The target was the gamma-butyrobetaine hydroxylase-like N-terminal domain-containing protein from Shewanellaceae.

Target sequence: MTQDNNTPNVSALKLKRKSRQLEVTFDNGEIHQLSCEMLRVYSPSAEVHGHGNPVLVTHKKNVNITAIDPVGNYAVKITFDDGHNTGLFSWKVLHDLATHQVDLWEKYLARLRAAKASREPLIDMTVKYHK

Starting minibinder: DDLYDRHARRYGSRREFEEIMRAARNDPEYQRLYRRLKRAERAGDGRRAKRLRRRVRRRLIRVAREMGRSQKKAELAADSILFLEIVREEPDSQ

Structure prediction before any mutation:
């Protein structure tokens, strides 16, 4: 259960606010793009406590990152503009997301279809008209 | 930007933090180790990069200690400088 044998270290994190992307560079030379929505949907804290299934995160199409803070030597805490800040993204989690993102994204879309759920912001459709 | 300001605030004094950053940038041993670290990262040599990152951290601590900072403050400065070298933000309009 050691992570430092085969997990590359993150050597750069570039936040692209307009495109809502986090570019992750690893010290083994890999460079990956992860959307803020992907990171929010697969945030470890939101996903870990499901009873046999991860919690289905919805309505986060336009979420952005507002802060990134170090946690120990091998992780960051990412804060999103919806207030979510309990996800601890280790270098292993970031690498697993980055290398499997196509398959993980397709699984997420399938879960949304099965639940008849939406990626569209609730605030954009509901709060603007009623407040 | 918010990321830089956040780390300067953690250190407690933006002026002192910037003084340490300037001293590190003018330190020949730090510069030599930093260039070696970046070369190892570009080559994808993760094991060497890990070793060099630890050496860079130790040198940053020494720089801060030689400027009169406590061990705890020196470690915070070193870790903040190394983290700022990792995290970048793209300009919104450019």
């Amino acid at each position: 259960m050691t992570q430092d044998n085969n997990t590359p270290n993150v050597s750069a994190l570039k936040l692209k606010r307009k495109s809502r992307q986090l570019e992750v560079t690893f010290d083994n030379g890999e460079i990956h793009q992860l959307s803020c929505e992907m990171l929010r949907v697969y945030s470890p804290s939101a996903e870990v406590h499901g009873h046999g299934n991860p919690v289905l995160v919805t309505h986060k199409k336009n979420v952005n990152i507002t802060a990134i803070d170090p946690v120990g030597n091998y992780a960051v805490k990412i804060t999103f503009d919806d207030g979510h800040n309990t996800g601890l993204f280790s270098w292993k989690v970031l690498h697993d997301l980055a290398t499997h993102q196509v398959d993980l994204w397709e699984k997420y879309l399938a879960r949304l279809r099965a639940a008849k759920a939406s990626r569209e912001p609730l605030i954009d459709m509901t709060v603007k008209y009623h407040k | 930007d918010d990321l830089y300001d956040r780390h300067a605030r953690r250190y407690g004094s933006r002026r002192e933090f910037e003084e340490i950053m300037r001293a590190a940038r003018n330190d020949p041993e730090y510069q030599r180790l930093y260039r070696r670290l970046k070369r190892a990262e570009r080559a994808g040599d993760g094991r060497r990069a890990k070793r060099l990152r630890r050496r860079v951290r130790r040198r940053l601590i020494r720089v801060a200690r030689e400027m009169g900072r406590s061990q705890k403050k020196a470690e915070l400065a070193a870790d903040s400088i190394l983290f700022l070298e990792i995290v970048r933000e793209e300009p919104d309009s450019q």

All structures and effects on binding were predicted by computer, not measured.

## Candidate 1

We began with F83R and R88W, which were expected to give a weaker binder. The binder's Phe83 had rested against target residues Ile68, Asp69, Pro70 and Val76, while its Arg88 formed backbone hydrogen bonds with the target's Leu13 and Leu15. The candidate could not be placed reliably, perhaps because a charge suited that largely nonpolar patch poorly.

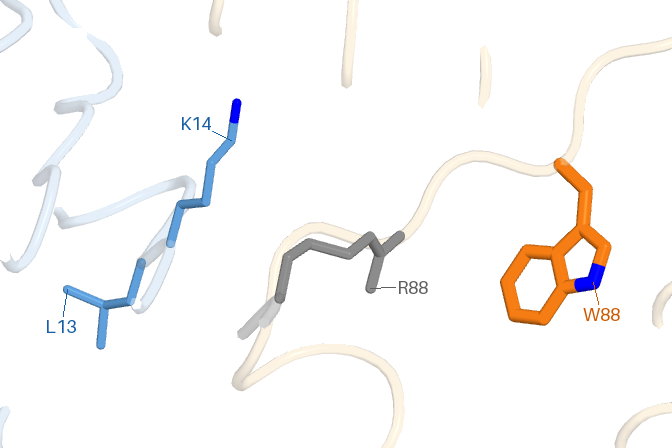
R88W overlaid on the earlier pose near target Leu13 and Lys14, with the old side chain gray, the new one orange and target residues blue. In every panel, a dashed line is a polar contact in that particular model; the text goes by what most predictions agree on, which may be fewer bonds.

## Candidate 2

Swapping the same positions to give F83K and R88L also meant a weaker predicted binder. No dependable bound arrangement emerged. Lysine, like arginine, replaced the binder's aromatic ring with a charge, though the accompanying swap could have contributed.

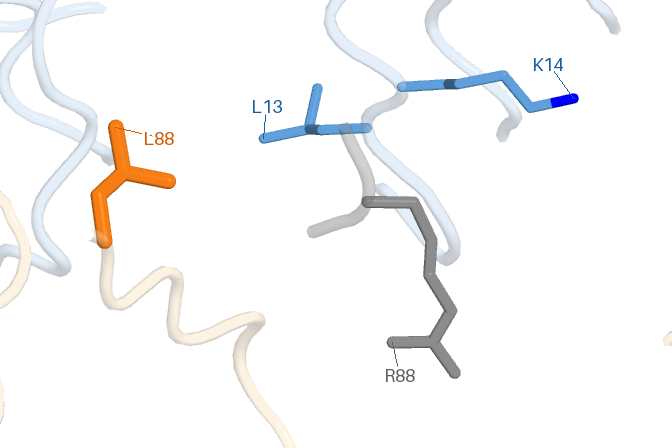
R88L overlaid on the earlier pose, beside target Leu13 and Lys14.

## Candidate 3

With K38L and R88W, weaker binding was again expected. The binder's Lys38 had only grazed target Ser11, and Phe83 was retained, yet the binder's placement became uncertain. A bulky tryptophan may have disturbed the strand pairing, but its effect was not isolated.

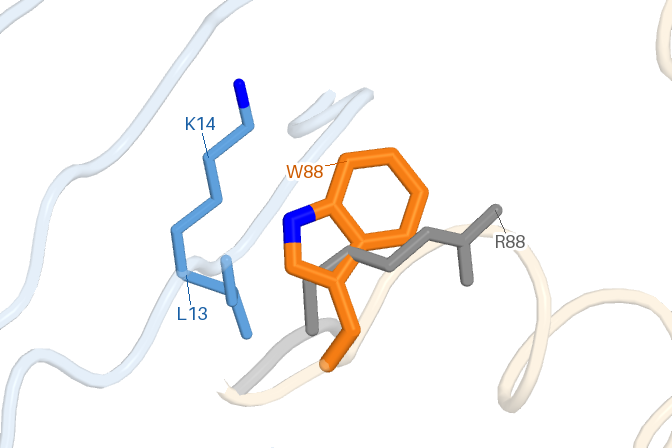
R88W with target Leu13 and Lys14.

## Candidate 4

Next came E41L and G46R, expected to make a weaker binder, so the starting sequence remained the best design so far. The binder's Glu41 had lain against target Ser11, and its Gly46 had brushed target Asp27. Leucine or a large arginine may have fitted badly along this polar surface, but without a trustworthy complex that remained a guess.

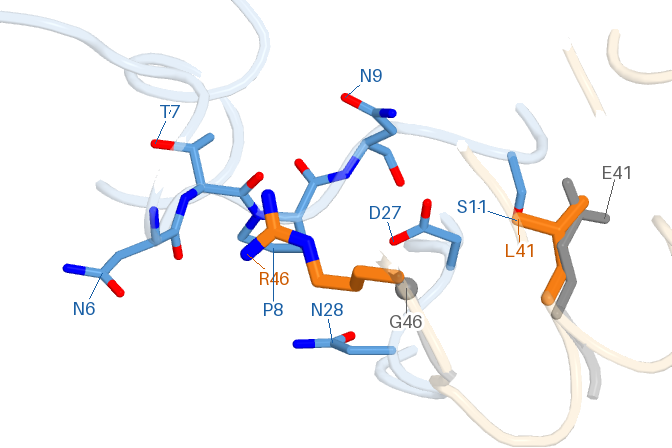
G46R and E41L overlaid on the earlier pose, near target residues including Asn9, Ser11 and Asp27.

## Candidate 5

The candidate carrying I86M and R88E was expected to be a stronger binder, and both swaps were kept. The binder's Ile86 had touched target Ser11, Ala12 and Leu13. Methionine gave up packing against Leu13 but kept the backbone bond to it and reached target Val10 and Trp91, plausibly thanks to its longer, flexible side chain. In the binder, Glu88 preserved the strand pairing, and Lys50 gained a salt bridge to target Asp27.

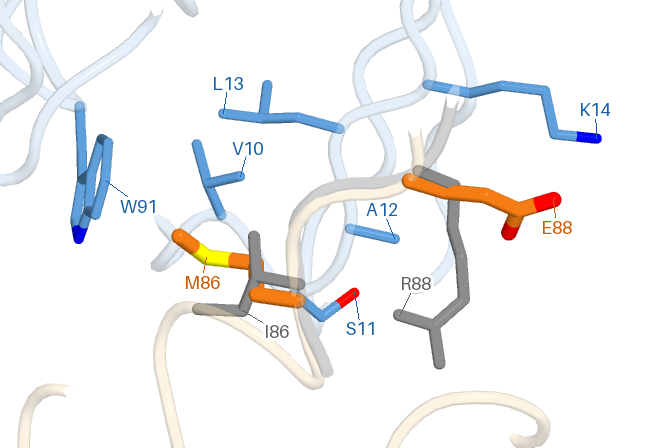
I86M and R88E among target Val10, Ser11, Ala12, Leu13, Lys14 and Trp91.

## Candidate 6

On that new background, L3V and F83Y weakened predicted binding. Binder position 3 lost its faint contact with target Ile68. Tyrosine hydrogen-bonded to the backbone of target Ala75, but of phenylalanine's packing partners it kept only Pro70. Satisfying the hydroxyl may have drawn the ring away from its nonpolar seat. The binder's Lys50 also let go of target Asn9 and Asp27.

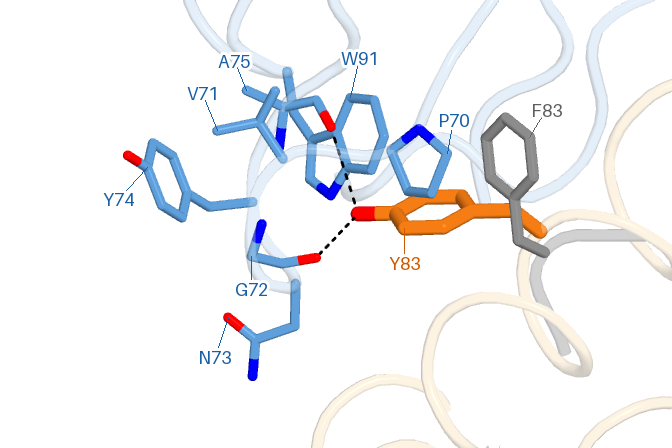
F83Y near target residues including Pro70, Ala75 and Trp91.

## Candidate 7

A weaker binder was also expected from A49L with E88D. The binder's Ala49 had sat against target Asp27, whereas leucine only skimmed Asp27 and Ser11, suggesting that a small residue fitted better. Its Asp88 kept both backbone bonds. Elsewhere, binder Arg6 gained contact with target Asp69, and binder Lys50 lost contact with target Asn9.

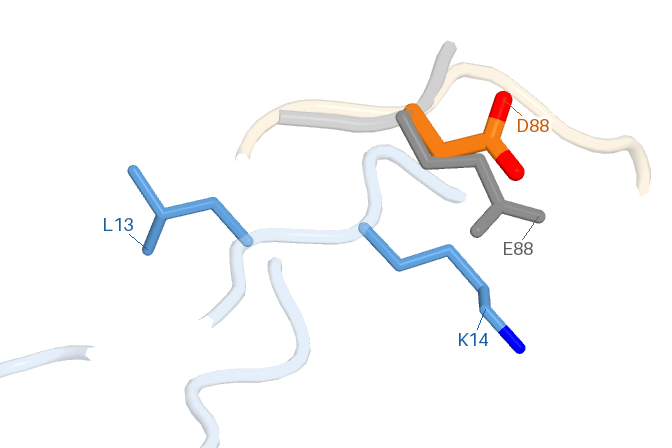
E88D beside target Leu13 and Lys14.

## Candidate 8

R10L and F83K produced what was expected to be a far weaker binder. The binder's Arg10 had hardly reached target Pro70, while its Phe83 had covered the patch around that proline. No reliable complex was found, as with both earlier candidates that put a positive charge at position 83.

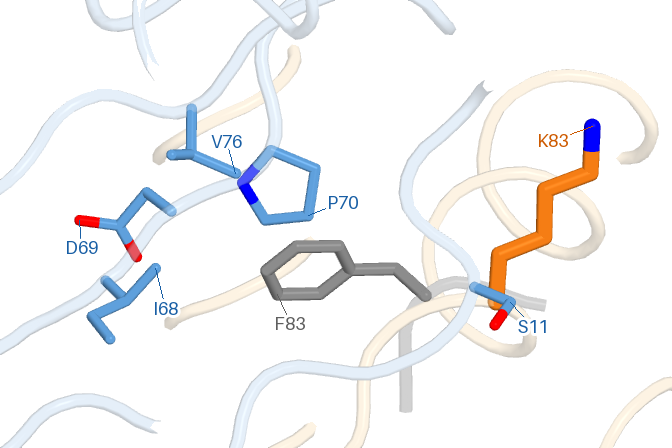
F83K with target Ser11, Ile68, Asp69, Pro70 and Val76.

## Candidate 9

A49S and E89V were expected to strengthen binding, and this became the best design so far. The binder's Ser49, still small, stayed against target Asp27. Its Val89 gave up glutamate's salt bridge to target Arg17 but still leaned on that residue and added target Leu15. Valine favors strands, and that preference, along with the nonpolar contact, may have outweighed the lost charge pair.

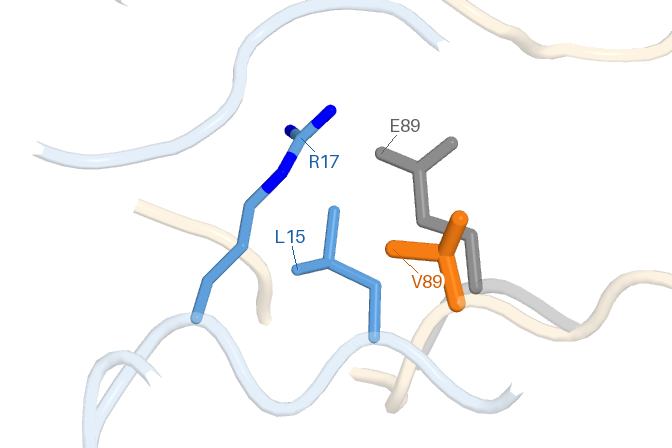
E89V beside target Leu15 and Arg17.

## Candidate 10

For R6L with D79Q, the expectation was a weaker binder. The binder's Arg6 had lain across target Ala67 and Asp69, forming a salt bridge with the latter, which leucine scarcely reached. Its Gln79 picked up contact with target Pro70 and a hydrogen bond to the backbone of target Gly72, apparently too little to compensate.

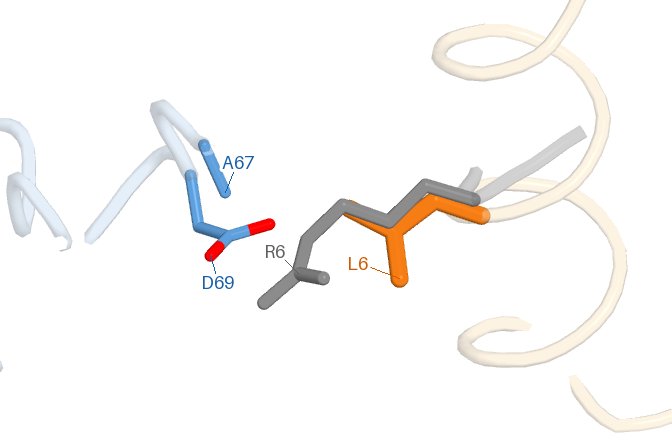
R6L near target Ala67 and Asp69.

## Candidate 11

R6V and Q94Y likewise made a weaker predicted binder. Valine had no lasting contact with the target, so the salt bridge was gone again. At the binder's tail, Tyr94 packed against and hydrogen-bonded to target Lys18, and Asp92 met target Arg17. Those gains seemed to be worth less than the binder's arginine.

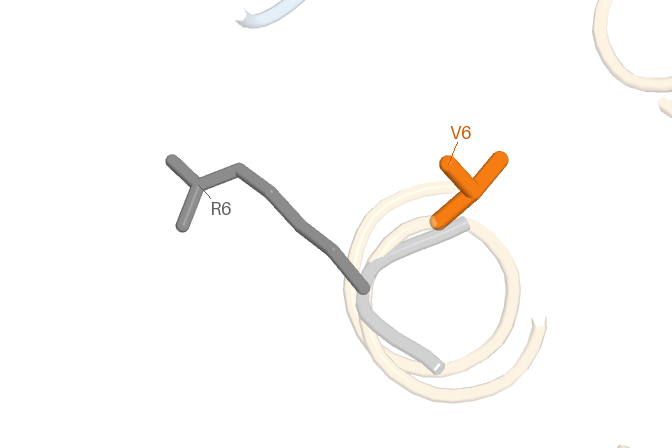
R6V with the old binder overlaid on the new pose and no target residue near enough to draw.

## Candidate 12

The pair K50A and E90N was expected to bind more weakly. Trimming the binder's Lys50 removed its salt bridge to target Asp27 and most of its contact with target Asn9. Binder Asn90 kept the backbone bond to target Leu15 but touched Arg17 instead of Lys14 and Lys16. Either swap could have cost favorable electrostatics.

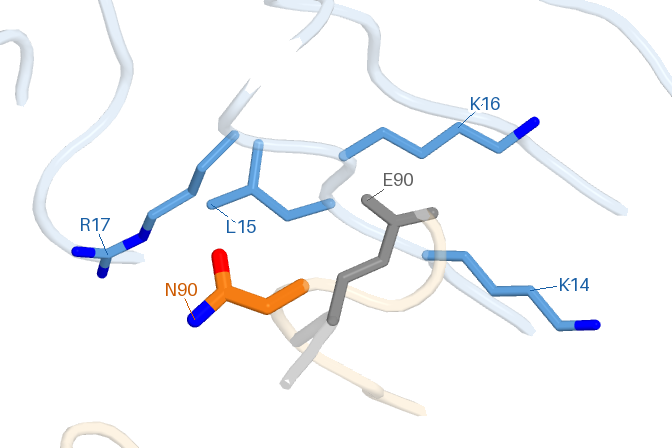
E90N along target Lys14, Leu15, Lys16 and Arg17.

## Candidate 13

With R6I and Q94R, we again had a weaker expected binder. The binder's Ile6 only brushed target Asp69, and its Arg94, like the glutamine before it, found no steady partner. Leucine, valine and isoleucine had now each replaced Arg6 in a losing pair, pointing to the value of its salt bridge.

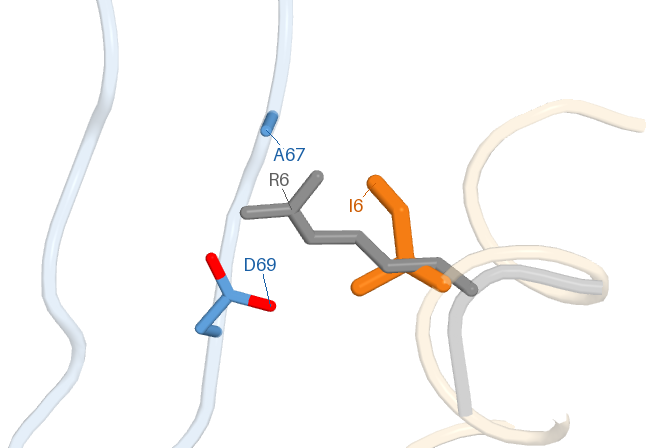
R6I near target Ala67 and Asp69.

## Candidate 14

G44A and E88K left expected binding about the same, and neither was kept. The binder's Ala44 settled against target Asn28, which glycine had only grazed. Its Lys88 lost glutamate's contact with target Lys14 but held both backbone bonds. The charge reversal may have been tolerated because this position worked mainly through its backbone, or the swaps may have offset each other.

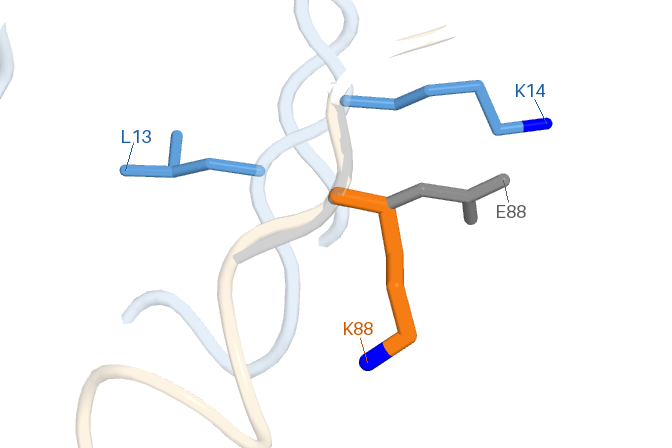
E88K beside target Leu13 and Lys14.

## Candidate 15

A far weaker binder was predicted for F83I with E88R. The binder's Ile83 retained target Pro70 but lost Ile68, Asp69 and Val76, although binder Val87 now reached Ile68. Arg88 kept the binder's strand paired while losing target Lys14, just as lysine had. That made isoleucine the likelier cause, perhaps because branching beside the backbone limited its reach.

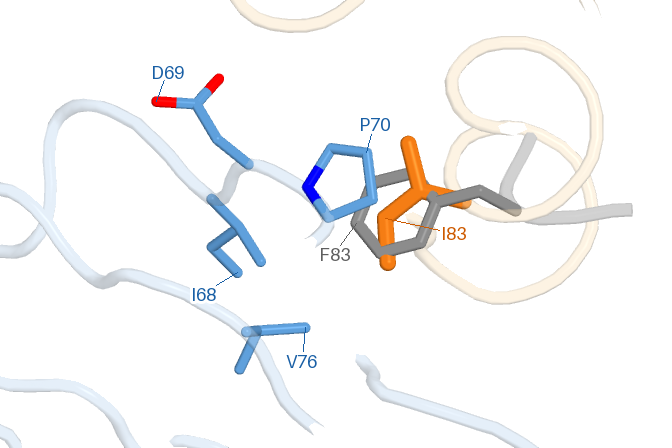
F83I with target Ile68, Asp69, Pro70 and Val76.

## Candidate 16

R57S together with E90Q was expected to yield a weaker binder. Binder position 57 had no stable contact before or after, and Gln90 kept glutamate's contacts while adding a backbone bond to target Arg17. The contacts did not explain this result, though losing a negative charge near target Lys14 and Lys16 may have mattered.

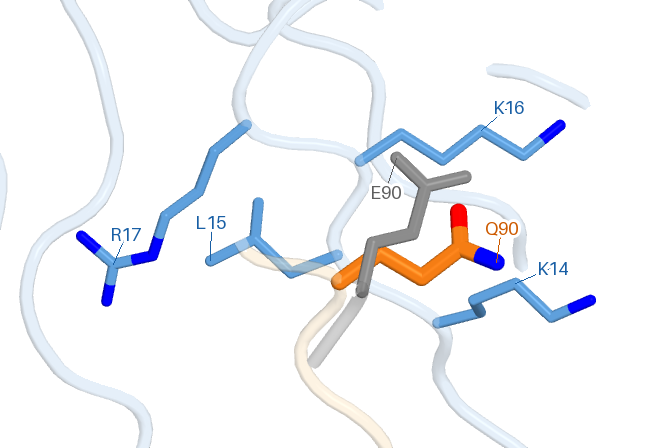
E90Q along target Lys14, Leu15, Lys16 and Arg17.

## Candidate 17

H7Q and V87L gave a stronger expected binder, and both were carried forward. The binder's Gln7 kept histidine's contact with target Pro70 and added a hydrogen bond to Asp69. Its Leu87, longer than valine, spanned target Leu13 and Ile68. Binder Arg10 also bonded to the Pro70 backbone, while Met86 shifted its packing from target Ser11 to Leu13. Both polar and nonpolar gains could have helped.

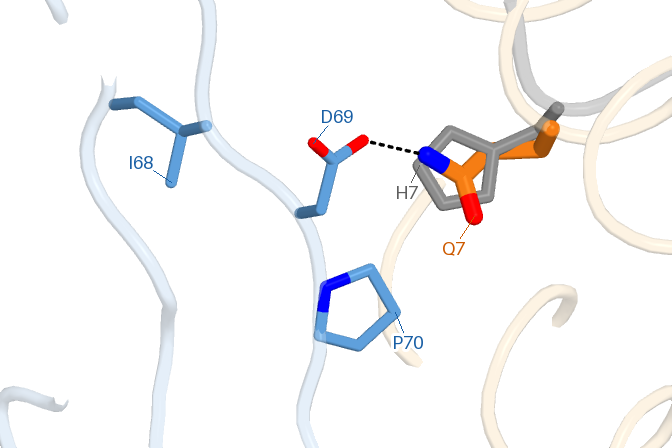
H7Q near target Ile68, Asp69 and Pro70.

## Candidate 18

With F83M and Q94W, predicted binding was essentially unchanged, so the best design so far stood. The binder's Met83 held target Ile68, Pro70 and Val76 but not Asp69, suggesting that a flexible nonpolar chain could stand in for the ring. Its Trp94, like glutamine, merely grazed target Lys18.

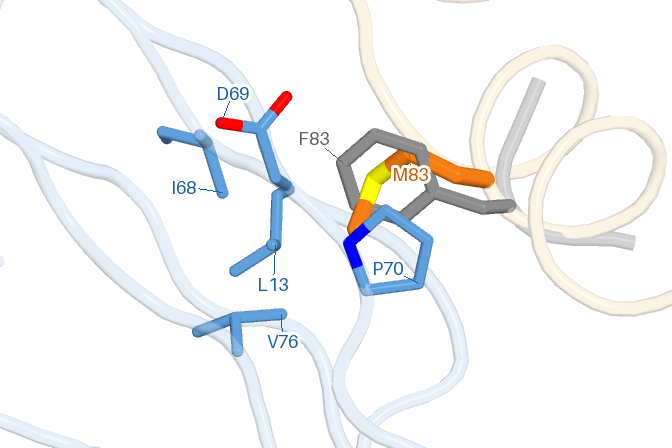
F83M among target Leu13, Ile68, Asp69, Pro70 and Val76.

## Candidate 19

S49A and F83L were expected to make a stronger binder, and both were kept. The binder's restored Ala49 stayed against target Asp27, and its Leu83 held target Ile68, Asp69 and Pro70 without Val76. Binder Asp79 gained contact with Pro70, while Arg10 lost its bond to that proline's backbone and Met86 left target Ala12. These contacts did not clearly explain the gain, though leucine and alanine both suit helices.

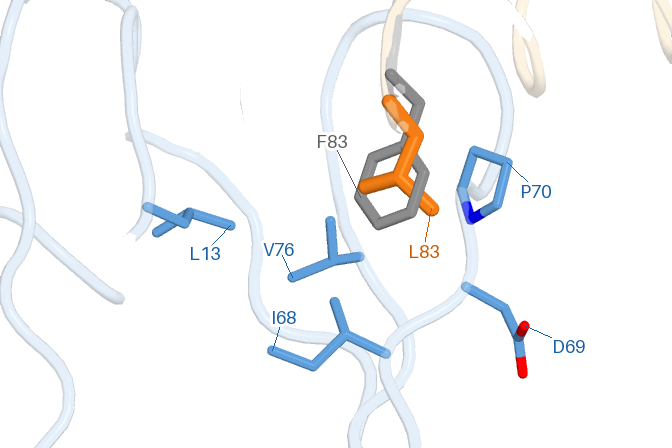
F83L among target Leu13, Ile68, Asp69, Pro70 and Val76.

## What the predictions favored

Candidate 19 was the best overall and was expected to be a far stronger binder than the start. It carried H7Q, F83L, I86M, V87L, R88E and E89V, and its interface was modelled with confidence.

Final sequence: DDLYDRQARRYGSRREFEEIMRAARNDPEYQRLYRRLKRAERAGDGRRAKRLRRRVRRRLIRVAREMGRSQKKAELAADSILLLEMLEVEPDSQ

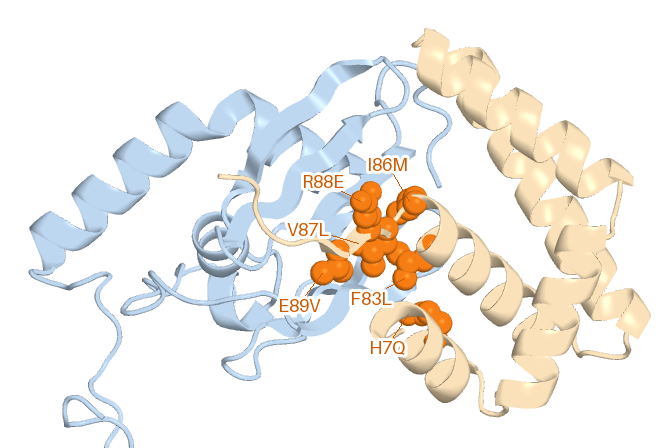
The final complex, with the target pale blue, the binder pale orange and side chains that differ from the start as orange spheres.

Because swaps came in pairs, the lessons for single positions were inferences. The predictions favored a binder whose backbone at positions 86, 88 and 90 paired with target Leu13 and Leu15. Along that stretch they preferred nonpolar side chains: Met86 reaching target Val10 and Trp91, Leu87 bridging target Leu13 and Ile68, and Val89 against target Leu15. At binder position 83, facing the target's Pro70 patch, leucine, phenylalanine or methionine served.

Around this core, the predictions favored complementary polar groups on the binder: Arg6 and Gln7 at target Asp69, Lys50 at target Asp27, and Glu90 beside target Lys14, with a small residue at position 49. They argued against a positive charge, tyrosine or isoleucine at 83, large nonpolar residues at 88, neutral amides at 90, and giving up Arg6's salt bridge for new contacts elsewhere.